# Side-chain swaps in a nanobody against acyl-CoA thioesterase

The target is an acyl-CoA thioesterase from Actinomycetes.

Target sequence: MTTPVYHYRHLVTFDETNLVGNVYFAHYLHWQGHCRERFLLDHAPGVLKAVQSGELALVTVSCAMDYYAESFGLDVIDVGMTLRGKGANRVEMDFQFCRDDVTVAIGRQTVACMRRDGDRTVPVSVPEELARAVEMFAP

Starting nanobody, numbered sequentially rather than by an antibody scheme: QVQLQESGGGLVQAGGSLRLSCKASGITVSSNTMTWYRQAPGKERELVALIDIDGSTQTVDSVKGRFTISRDNVQNTVYLEMNNLKPEDTAVYYCNAFSWSLSLMYWGQGTQVTVSS

Computed backbone of the complex, before any changes:
């Protein structure tokens, strides 16, 4: 069985590093967000438009990282993402971070699909466009 | 055509040991990140251990000290040595190869491990 992986490459800049020279841990969460946003642009532009207009909200429910090795300024980090549905209104993303063919970290993020209804936000099913995009990269 | 074929699963008593094998064809185990995942009924598939191209390994905390990933480049095979097995290790275990150059993951069919109390 074969699963396509959504691939985002990131060049580490010096402003992402600590005094010691390694990447400050929180930037990996930024890279999860960058990867997610590029995925939406590429594969679910209608969902992205709905988010920008305020019709839809993608609410981050949780995120997590496990770190195995350090990264440094000017490293190129390959971020691989696969996705799956989680219940009726959520999408889970699994991330693998690689430098020079070595896995430096893994991560996970869950978002919930919500709609604005006046002053409230209510859960909605994953929009069809996003569900189809998720299926393309589902393990 | 890439194929990953797991074997070595079965029923074992708590405290026992098993060795899982993943025979690869169509790819070279030393040229890809090779990973064992597991999925218990009603649970999410989770990473258990990986071995990178340079031979370095990572193992999740819940099995650290009990499970060891290794590979045999001549046989083109990856192993998961599982010791001191517990009922919570009961799951289907999947072999995975991640090709960064192709942006693809390859999956085996899985092998069942059942640990009786």
């Amino acid at each position: 069985m074969t699963t396509p992986v959504y691939h985002y490459r990131h060049l580490v800049t010096f402003d992402e590093t600590n005094l010691v020279g390694n990447v400050y841990f929180a930037h990996y969460l930024h890279w999860q967000g960058h990867c997610r946003e590029r995925f939406l642009l590429d594969h679910a532009p209608g969902v992205l438009k709905a988010v920008q207009s305020g019709e839809l909200a993608l609410v981050t429910v949780s995120c997590a990282m496990d770190y195995y090795a350090e990264s440094f300024g000017l490293d190129v980090i390959d971020v691989g993402m696969t996705l799956r549905g989680k219940g009726a209104n959520r999408v889970e993303m699994d991330f693998q971070f690689c430098r020079d063919d070595v896995t430096v970290a893994i991560g996970r993020q869950t978002v919930a699909c919500m709609r604005r209804d006046g002053d409230r936000t209510v859960p909605v099913s994953v929009p069809e466009e996003l569900a189809r995009a998720v299926e393309m990269f589902a393990p | 055509q890439v194929q990953l074929q797991e074997s070595g699963g079965g029923l074992v008593q708590a405290g026992g040991s098993l060795r899982l094998s993943c025979k690869a064809s169509g790819i070279t185990v030393s040229s890809n990140t090779m990973t064992w995942y597991r999925q218990a009924p009603g649970k999410e598939r989770e990473l258990v251990a990986l071995i990178d191209i340079d031979g370095s390994t990572q193992t999740v905390d819940s099995v650290k000290g009990r499970f060891t990933i290794s590979r045999d480049n001549v046989q083109n095979t990856v192993y998961l040595e599982m010791n001191n097995l517990k009922p919570e290790d009961t799951a289907v275990y999947y072999c995975n190869a991640f090709s960064w150059s192709l942006s693809l993951m390859y999956w085996g069919q899985g092998t069942q491990v059942t640990v009786s109390s």

All structures and binding outcomes here are computed predictions, with nothing measured at the bench.

## Design 1: Q58H+L104I

The binder's Q58, in CDR2, rests against target Y68, and its L104, in CDR3, against target P4. So here's the deal with Q58H+L104I: it is predicted to bind better than the starting nanobody, and becomes the template for further swaps.

H58 keeps the contact with target Y68, while I104 leaves P4 and only grazes target T3 and V5. The histidine ring may suit its aromatic neighbor, but the contacts don't explain the gain, and this pair alone can't tell us which swap matters.

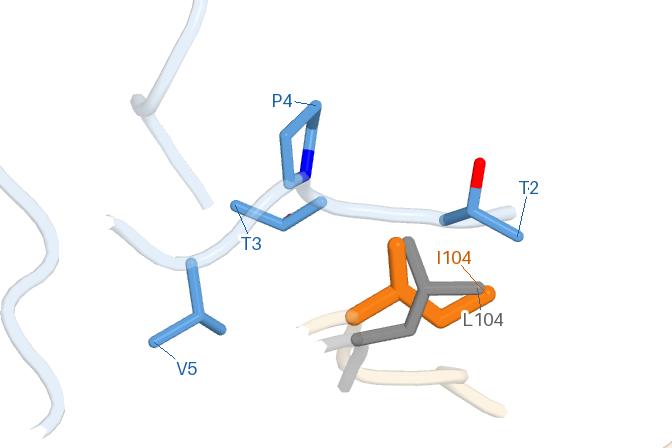
L104I, with the old side chain in gray, the new one in orange, and target T2, T3, P4 and V5 in blue. These views use one predicted model apiece and draw its polar contacts as dashes; the description keeps to bonds found in a majority of the models.

## Design 2: H58R

The template's H58 lies against target Y68. Predicted binding after H58R: about the same, so H58 stays.

R58 still meets Y68 and adds a hydrogen bond to the backbone of target T103. Holding a flexible side chain still and stripping away its water may cost as much as that bond returns.

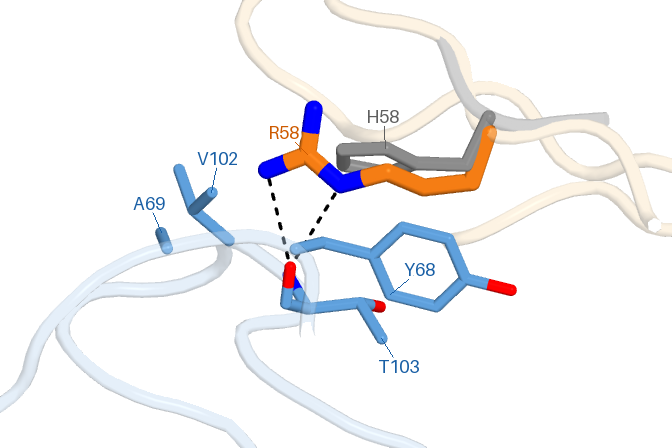
H58R beside target Y68, A69, V102 and T103.

## Design 3: W100S+Y106V

Both swaps are in CDR3, where W100 covers target H7, D78, V79, G80, Q96 and C98, and Y106 touches target T2. Make W100S+Y106V and the binder is expected to bind far worse. The template keeps both aromatics.

The variant can't be placed on the target with confidence, so there are no new contacts to read. Serine can hardly replace tryptophan's broad face, which is a plausible cause, though Y106V may contribute too.

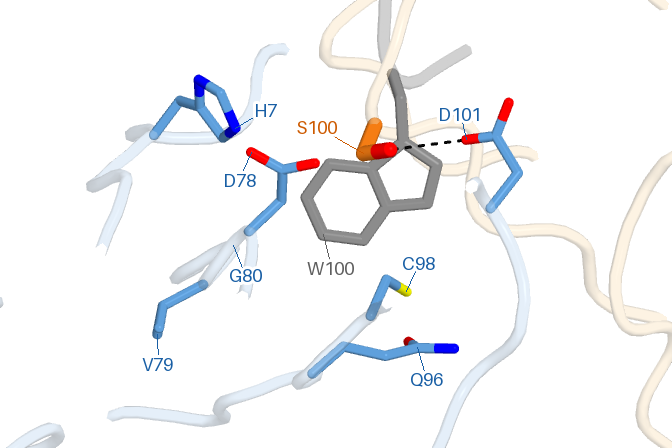
W100S with target H7, D78, V79, G80, Q96 and C98.

## Design 4: I53R

In CDR2, I53 sets a hydrophobic side chain against the target's acidic D101. According to the prediction, I53R binds better than the template, and it is carried forward.

R53 keeps that contact, forms a salt bridge with D101 and hydrogen-bonds to the backbone of target D100. Binder D52 now reaches D101 as well. The likely benefit is a positive, hydrogen-bond-donating group facing an acidic loop.

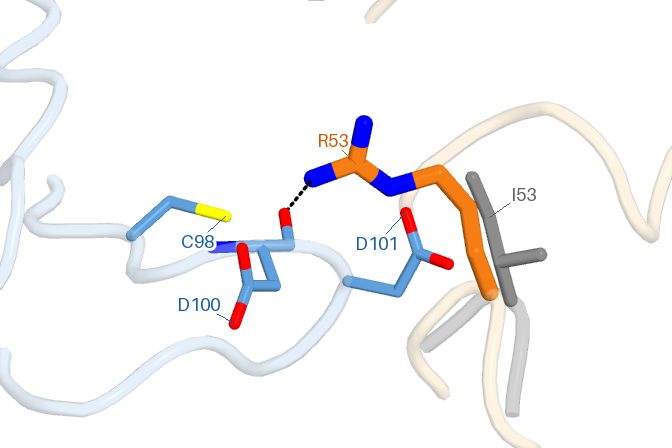
I53R near target C98, D100 and D101.

## Design 5: F98T

The ring of F98, in CDR3, sits on target V5 and Q96. Here's the deal with F98T: modelled binding is far worse, so the template keeps F98.

T98 loses target V5 and only brushes Q96. Threonine is probably too short to cover this patch of the target's strands.

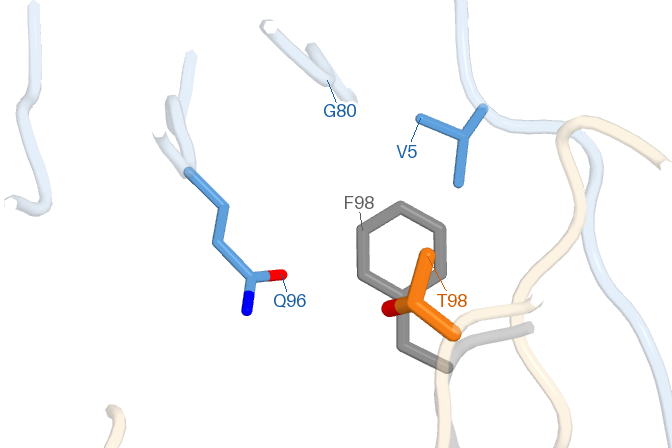
F98T facing target V5, G80 and Q96.

## Design 6: R53Y+M105L

Binder R53 engages target D100 and D101. In CDR3, M105 pairs its backbone with target T3 and lies against target V5 and T82. Predicted binding after R53Y+M105L: sharply reduced. Neither swap is kept.

No reliable arrangement of the complex emerges. Tyrosine can't make arginine's salt bridge, and branched leucine may fit poorly where flexible methionine sits, but the two effects can't be separated.

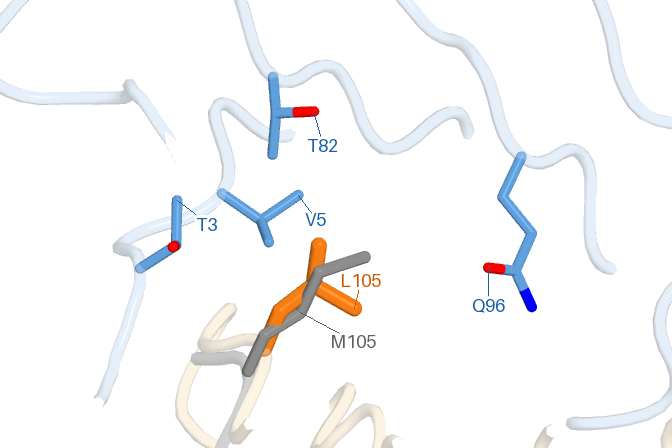
M105L among target T3, V5, T82 and Q96.

## Design 7: D54E

D54, in CDR2, touches target D101. If D54E is made, the binder is predicted to bind better, so E54 joins the template.

E54 reaches target V102 as well as D101, and the backbones of binder R53 and E54 both hydrogen-bond to D101's backbone. Binder F98 gains target G80, while binder D52 gives up its D101 contact and its bond to the side chain of target T103. Since the charge is unchanged, the extra methylene probably helps by letting CDR2 settle against the target loop.

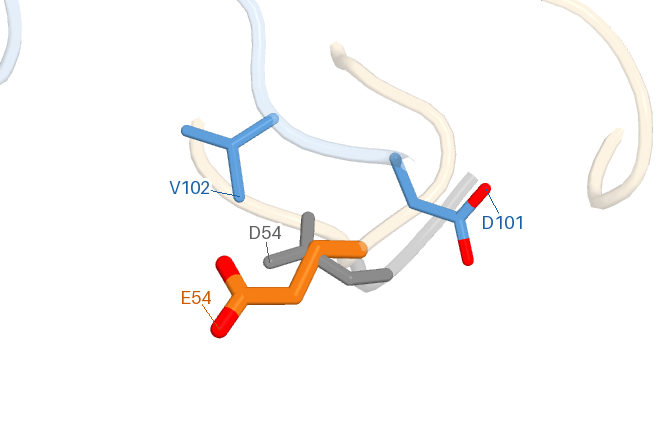
D54E next to target D101 and V102.

## Design 8: F98M+S103E

Binder F98 now covers target V5, G80 and Q96. Also in CDR3, S103 pairs backbones with target V5 and hydrogen-bonds to target H7. The prediction puts F98M+S103E far below the template, and the pair is dropped.

E103 preserves both bonds and leans on H7, but M98 retains only V5. The salt bridges from binder E44 to target R84 and binder R53 to target D101 also disappear. Losing the ring could explain the drop, as with F98T, though E103 may share the blame.

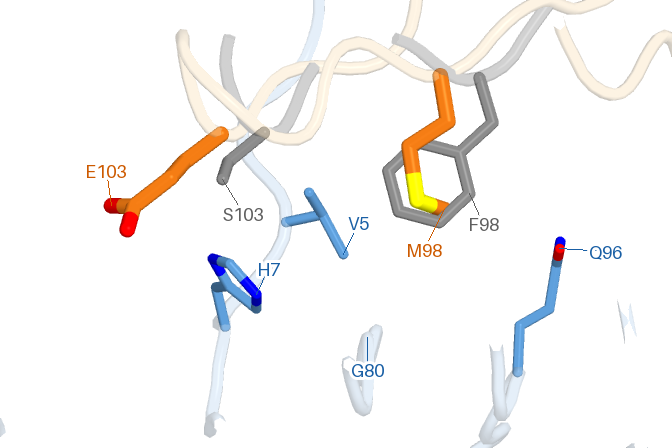
F98M and S103E with target V5, H7, G80 and Q96.

## Design 9: T33L+Y106D

T33, in CDR1, hardly reaches target Q96 and T103, while binder Y106 rests on target T2. The deal with T33L+Y106D is much weaker predicted binding, so the template stands.

Locally things look fine: L33 meets Q96, and D106 both touches and hydrogen-bonds to T2. However, binder W107 loses its packing against target M1 and its bond to target T3, and binder F98 leaves target G80. One or both swaps may loosen the hold on the target's N-terminal strand.

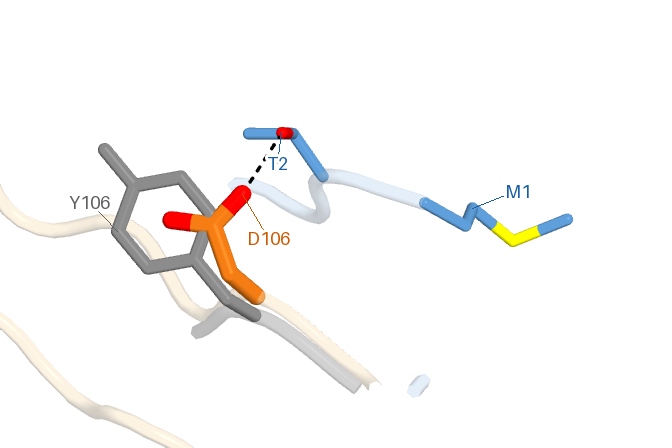
Y106D beside target M1 and T2.

## Design 10: D52E+S103F

D52, in CDR2, contacts target V102 and T103 and bonds to the latter's backbone. Binder S103 bonds to target V5 and H7. Computed binding after D52E+S103F: greatly reduced, and both swaps are discarded.

E52 gains a bond to T103's side chain but loses V102. F103 keeps the V5 backbone pairing and trades the H7 hydrogen bond for packing. Binder R53 and E54 lose their backbone bonds to target D101, so one or both larger side chains may be nudging the binder out of position.

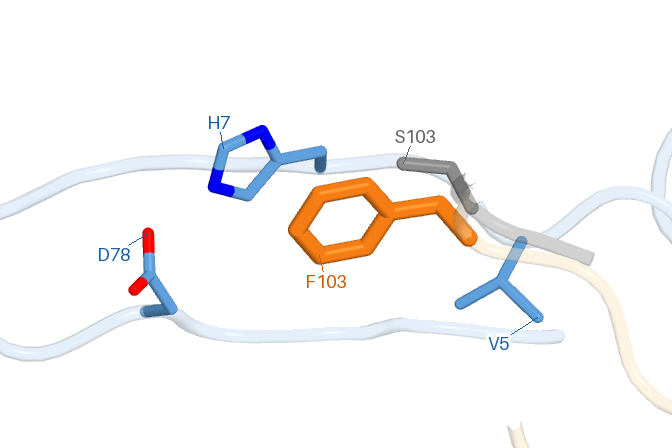
S103F near target V5, H7 and D78.

## Design 11: I104G

In the current template, I104 lies against target T2. With I104G, the binder is expected to bind far worse, so I104 stays.

The prediction gives no dependable placement. Glycine removes the side chain and frees the backbone between binder S103 and M105, which both pair with the target's N-terminal strand. That extra flexibility may make the pairing harder to hold.

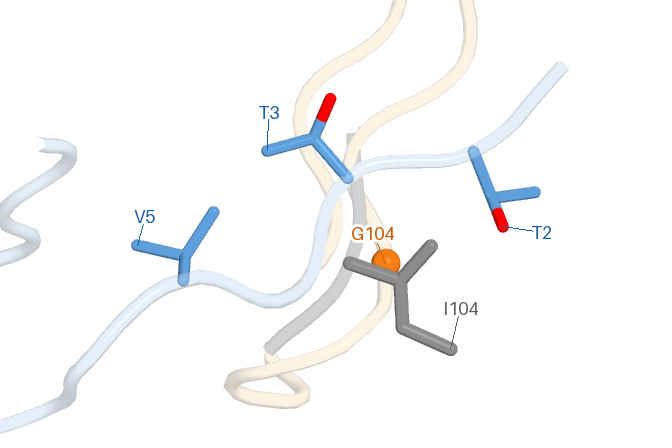
I104G, laid onto the earlier design's pose, with target T2, T3 and V5.

## Design 12: Y106N

This time binder Y106, which rests on target T2, changes alone. According to the prediction, Y106N binds far worse than the template and is not kept.

N106 only skims target M1 and T2. Over in CDR2, R53 loses its salt bridge to target D101, E54 loses its backbone bond to that residue, and D52 stops packing against target T103. The tyrosine seems to steady the whole binder more than its modest contact suggests.

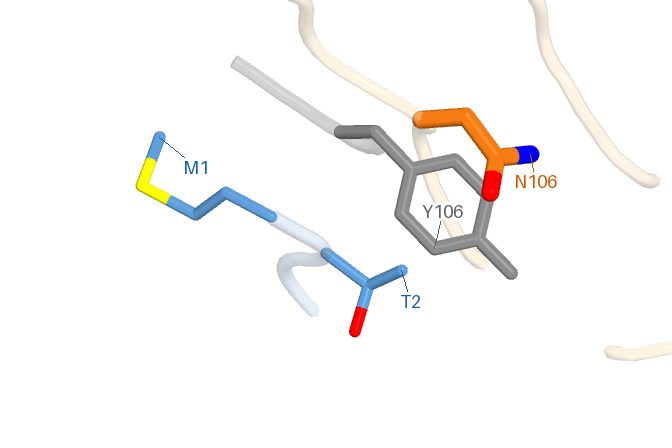
Y106N alongside target M1 and T2.

## Design 13: T35G+E54N

T35, in CDR1, just brushes target Q96. Binder E54 touches target D101 and V102 and pairs backbones with D101. So here's the deal with T35G+E54N: predicted binding is worse, and the template is unchanged.

G35 makes no stable target contact, and N54 only grazes V102. Binder R53 loses its backbone bond to D101 too, and new contacts, including one from binder Y37 to target Q96, apparently don't compensate. A looser CDR2 is a reasonable guess, though either swap could cause it.

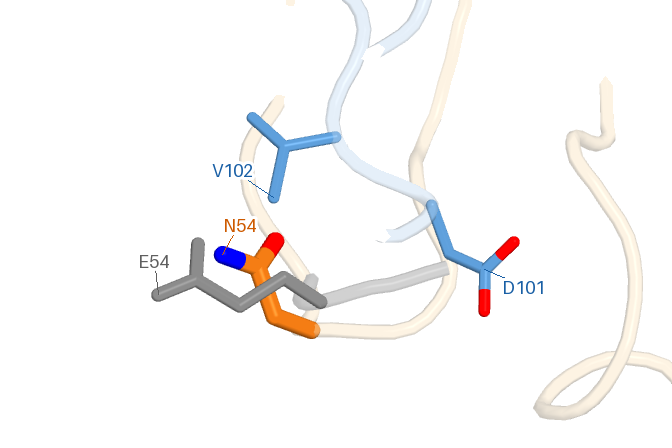
E54N by target D101 and V102.

## Design 14: F98Y

This swap adds a hydroxyl to binder F98, the ring lying on target V5, G80 and Q96. Modelled binding after F98Y: sharply reduced. Phenylalanine stays.

Y98 keeps V5 and Q96 but loses G80. Binder D52 also loses packing against target T103, and binder E54 its backbone bond to target D101. The site probably lacks either the room or a hydrogen-bond partner for the hydroxyl.

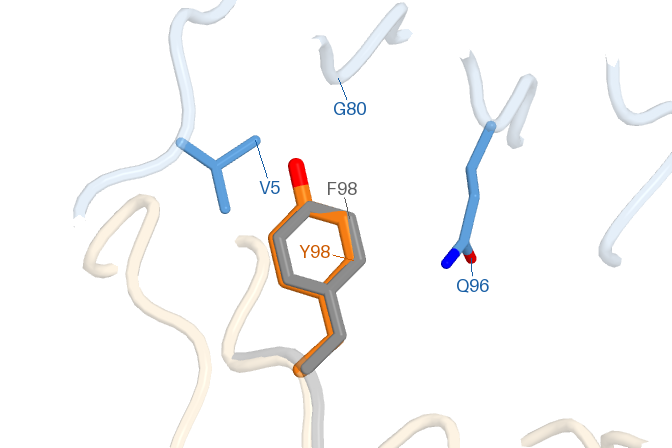
F98Y against target V5, G80 and Q96.

## Design 15: H58M+F98Y

Binder H58 contacts target Y68, and binder F98 contacts target V5, G80 and Q96. If H58M+F98Y is made, the binder is predicted to bind far worse, so neither swap goes forward.

The complex is too uncertain to read contacts from. F98Y causes a large predicted loss by itself, so all we learn about H58M is that it doesn't rescue it.

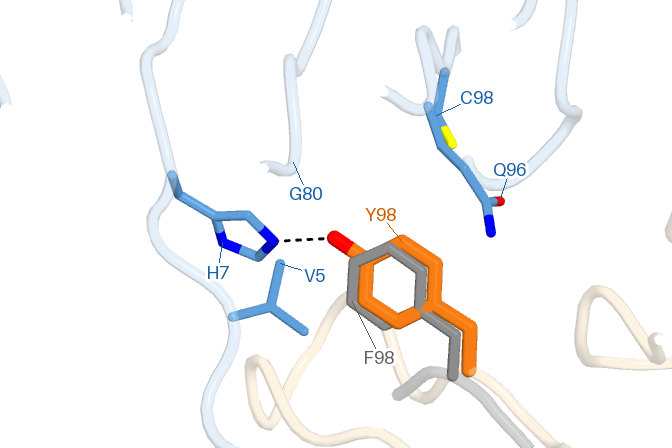
F98Y with target V5, H7, G80, Q96 and C98.

## Design 16: W100P

The template's W100 spreads across target D78, V79, G80, Q96 and C98. The prediction has W100P binding far worse than the template, which keeps its tryptophan.

P100 retains only D78 from that patch and adds a bond from its backbone to target H7. Binder D52 and R53 also lose bonds to target T103 and D101, respectively. Proline, like serine, is probably too small for this surface, and it may reshape CDR3 as well.

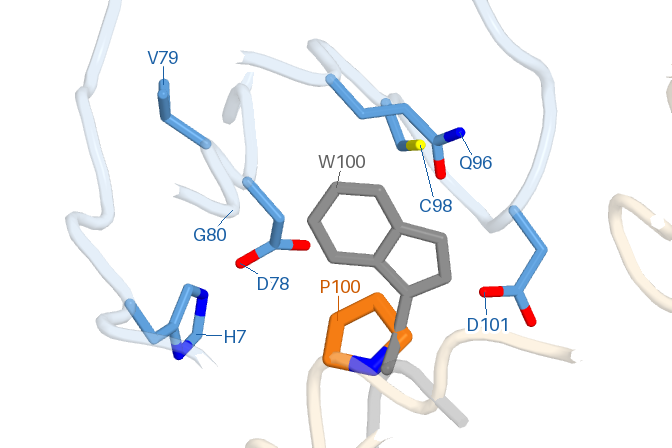
W100P amid target H7, D78, V79, G80, Q96 and C98.

## Design 17: R53K

Binder R53 makes a salt bridge and a backbone pairing with target D101, plus a bond to the backbone of target D100. Here's the deal with R53K: it is expected to bind worse, so arginine stays.

K53 keeps the D101 interactions but misses D100, and binder D52 loses packing against target T103. Charge seems to be only part of the story, with arginine's forked guanidinium supplying a bond that lysine doesn't make here.

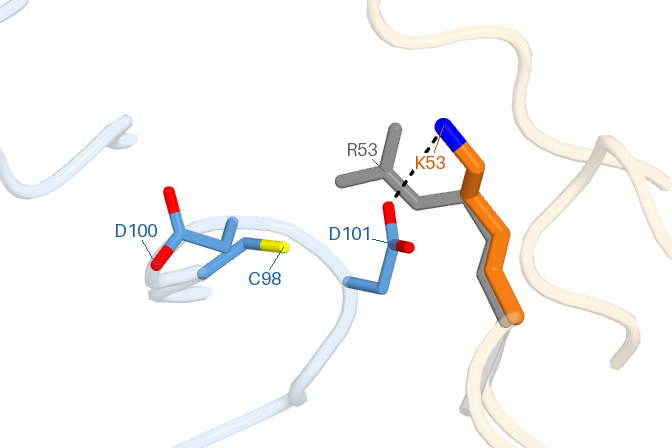
R53K beside target C98, D100 and D101.

## Design 18: I104L

This swap returns binder I104, which touches target T2, to the starting leucine. Predicted binding after I104L: essentially unchanged, so the template keeps I104.

L104 rests on target P4 again, and either aliphatic side chain appears to serve. That hints that Q58H drives the gain in design 1, although the template has changed since then.

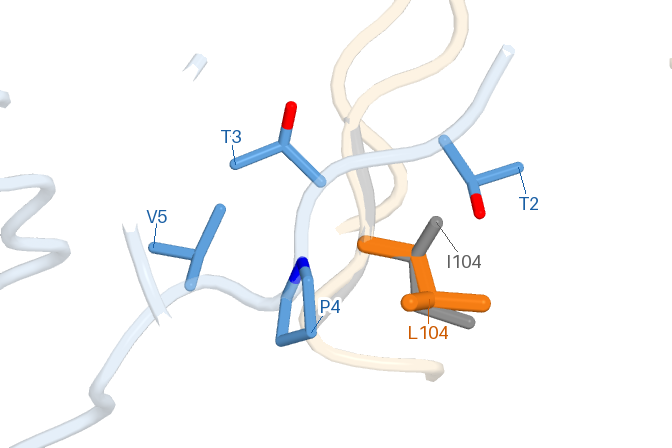
I104L along target T2, T3, P4 and V5.

## The best design: I53R+D54E+Q58H+L104I

With these swaps, the nanobody is predicted to bind far better than the starting one, and its interface is modelled with confidence.

Final sequence: QVQLQESGGGLVQAGGSLRLSCKASGITVSSNTMTWYRQAPGKERELVALIDREGSTHTVDSVKGRFTISRDNVQNTVYLEMNNLKPEDTAVYYCNAFSWSLSIMYWGQGTQVTVSS

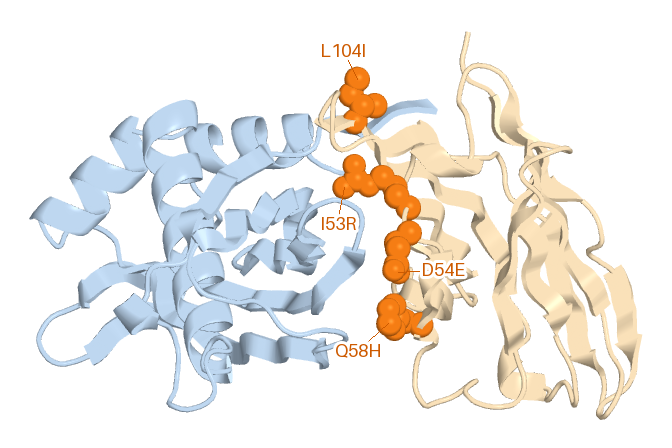
The whole final complex, with the target in pale blue, the binder in pale orange, and the side chains changed by I53R+D54E+Q58H+L104I as orange spheres.

## What this target wants from a binder

The predictions favor a binder that runs alongside the target's N-terminal strand, with the backbones of S103, M105 and W107 pairing with target V5, T3 and M1. In that stretch, they prefer isoleucine or leucine at binder position 104 and tyrosine at 106. Nearby, binder F98 and W100 supply broad rings that cover the target's strands around G80 and Q96.

At the target's acidic D100–D101 loop, the predictions favor arginine at binder position 53 over lysine or isoleucine, and glutamate over aspartate at 54. Binder L50 and D52 sit against target T103, and framework E44 forms a salt bridge with target R84. At binder position 58, histidine and arginine do about equally well against target Y68.

The predictions argue against shrinking binder F98, W100 or Y106, adding a hydroxyl at 98, or putting glycine at 104. They also favor judging a swap across the whole interface, because a new local hydrogen bond can come with lost contacts elsewhere.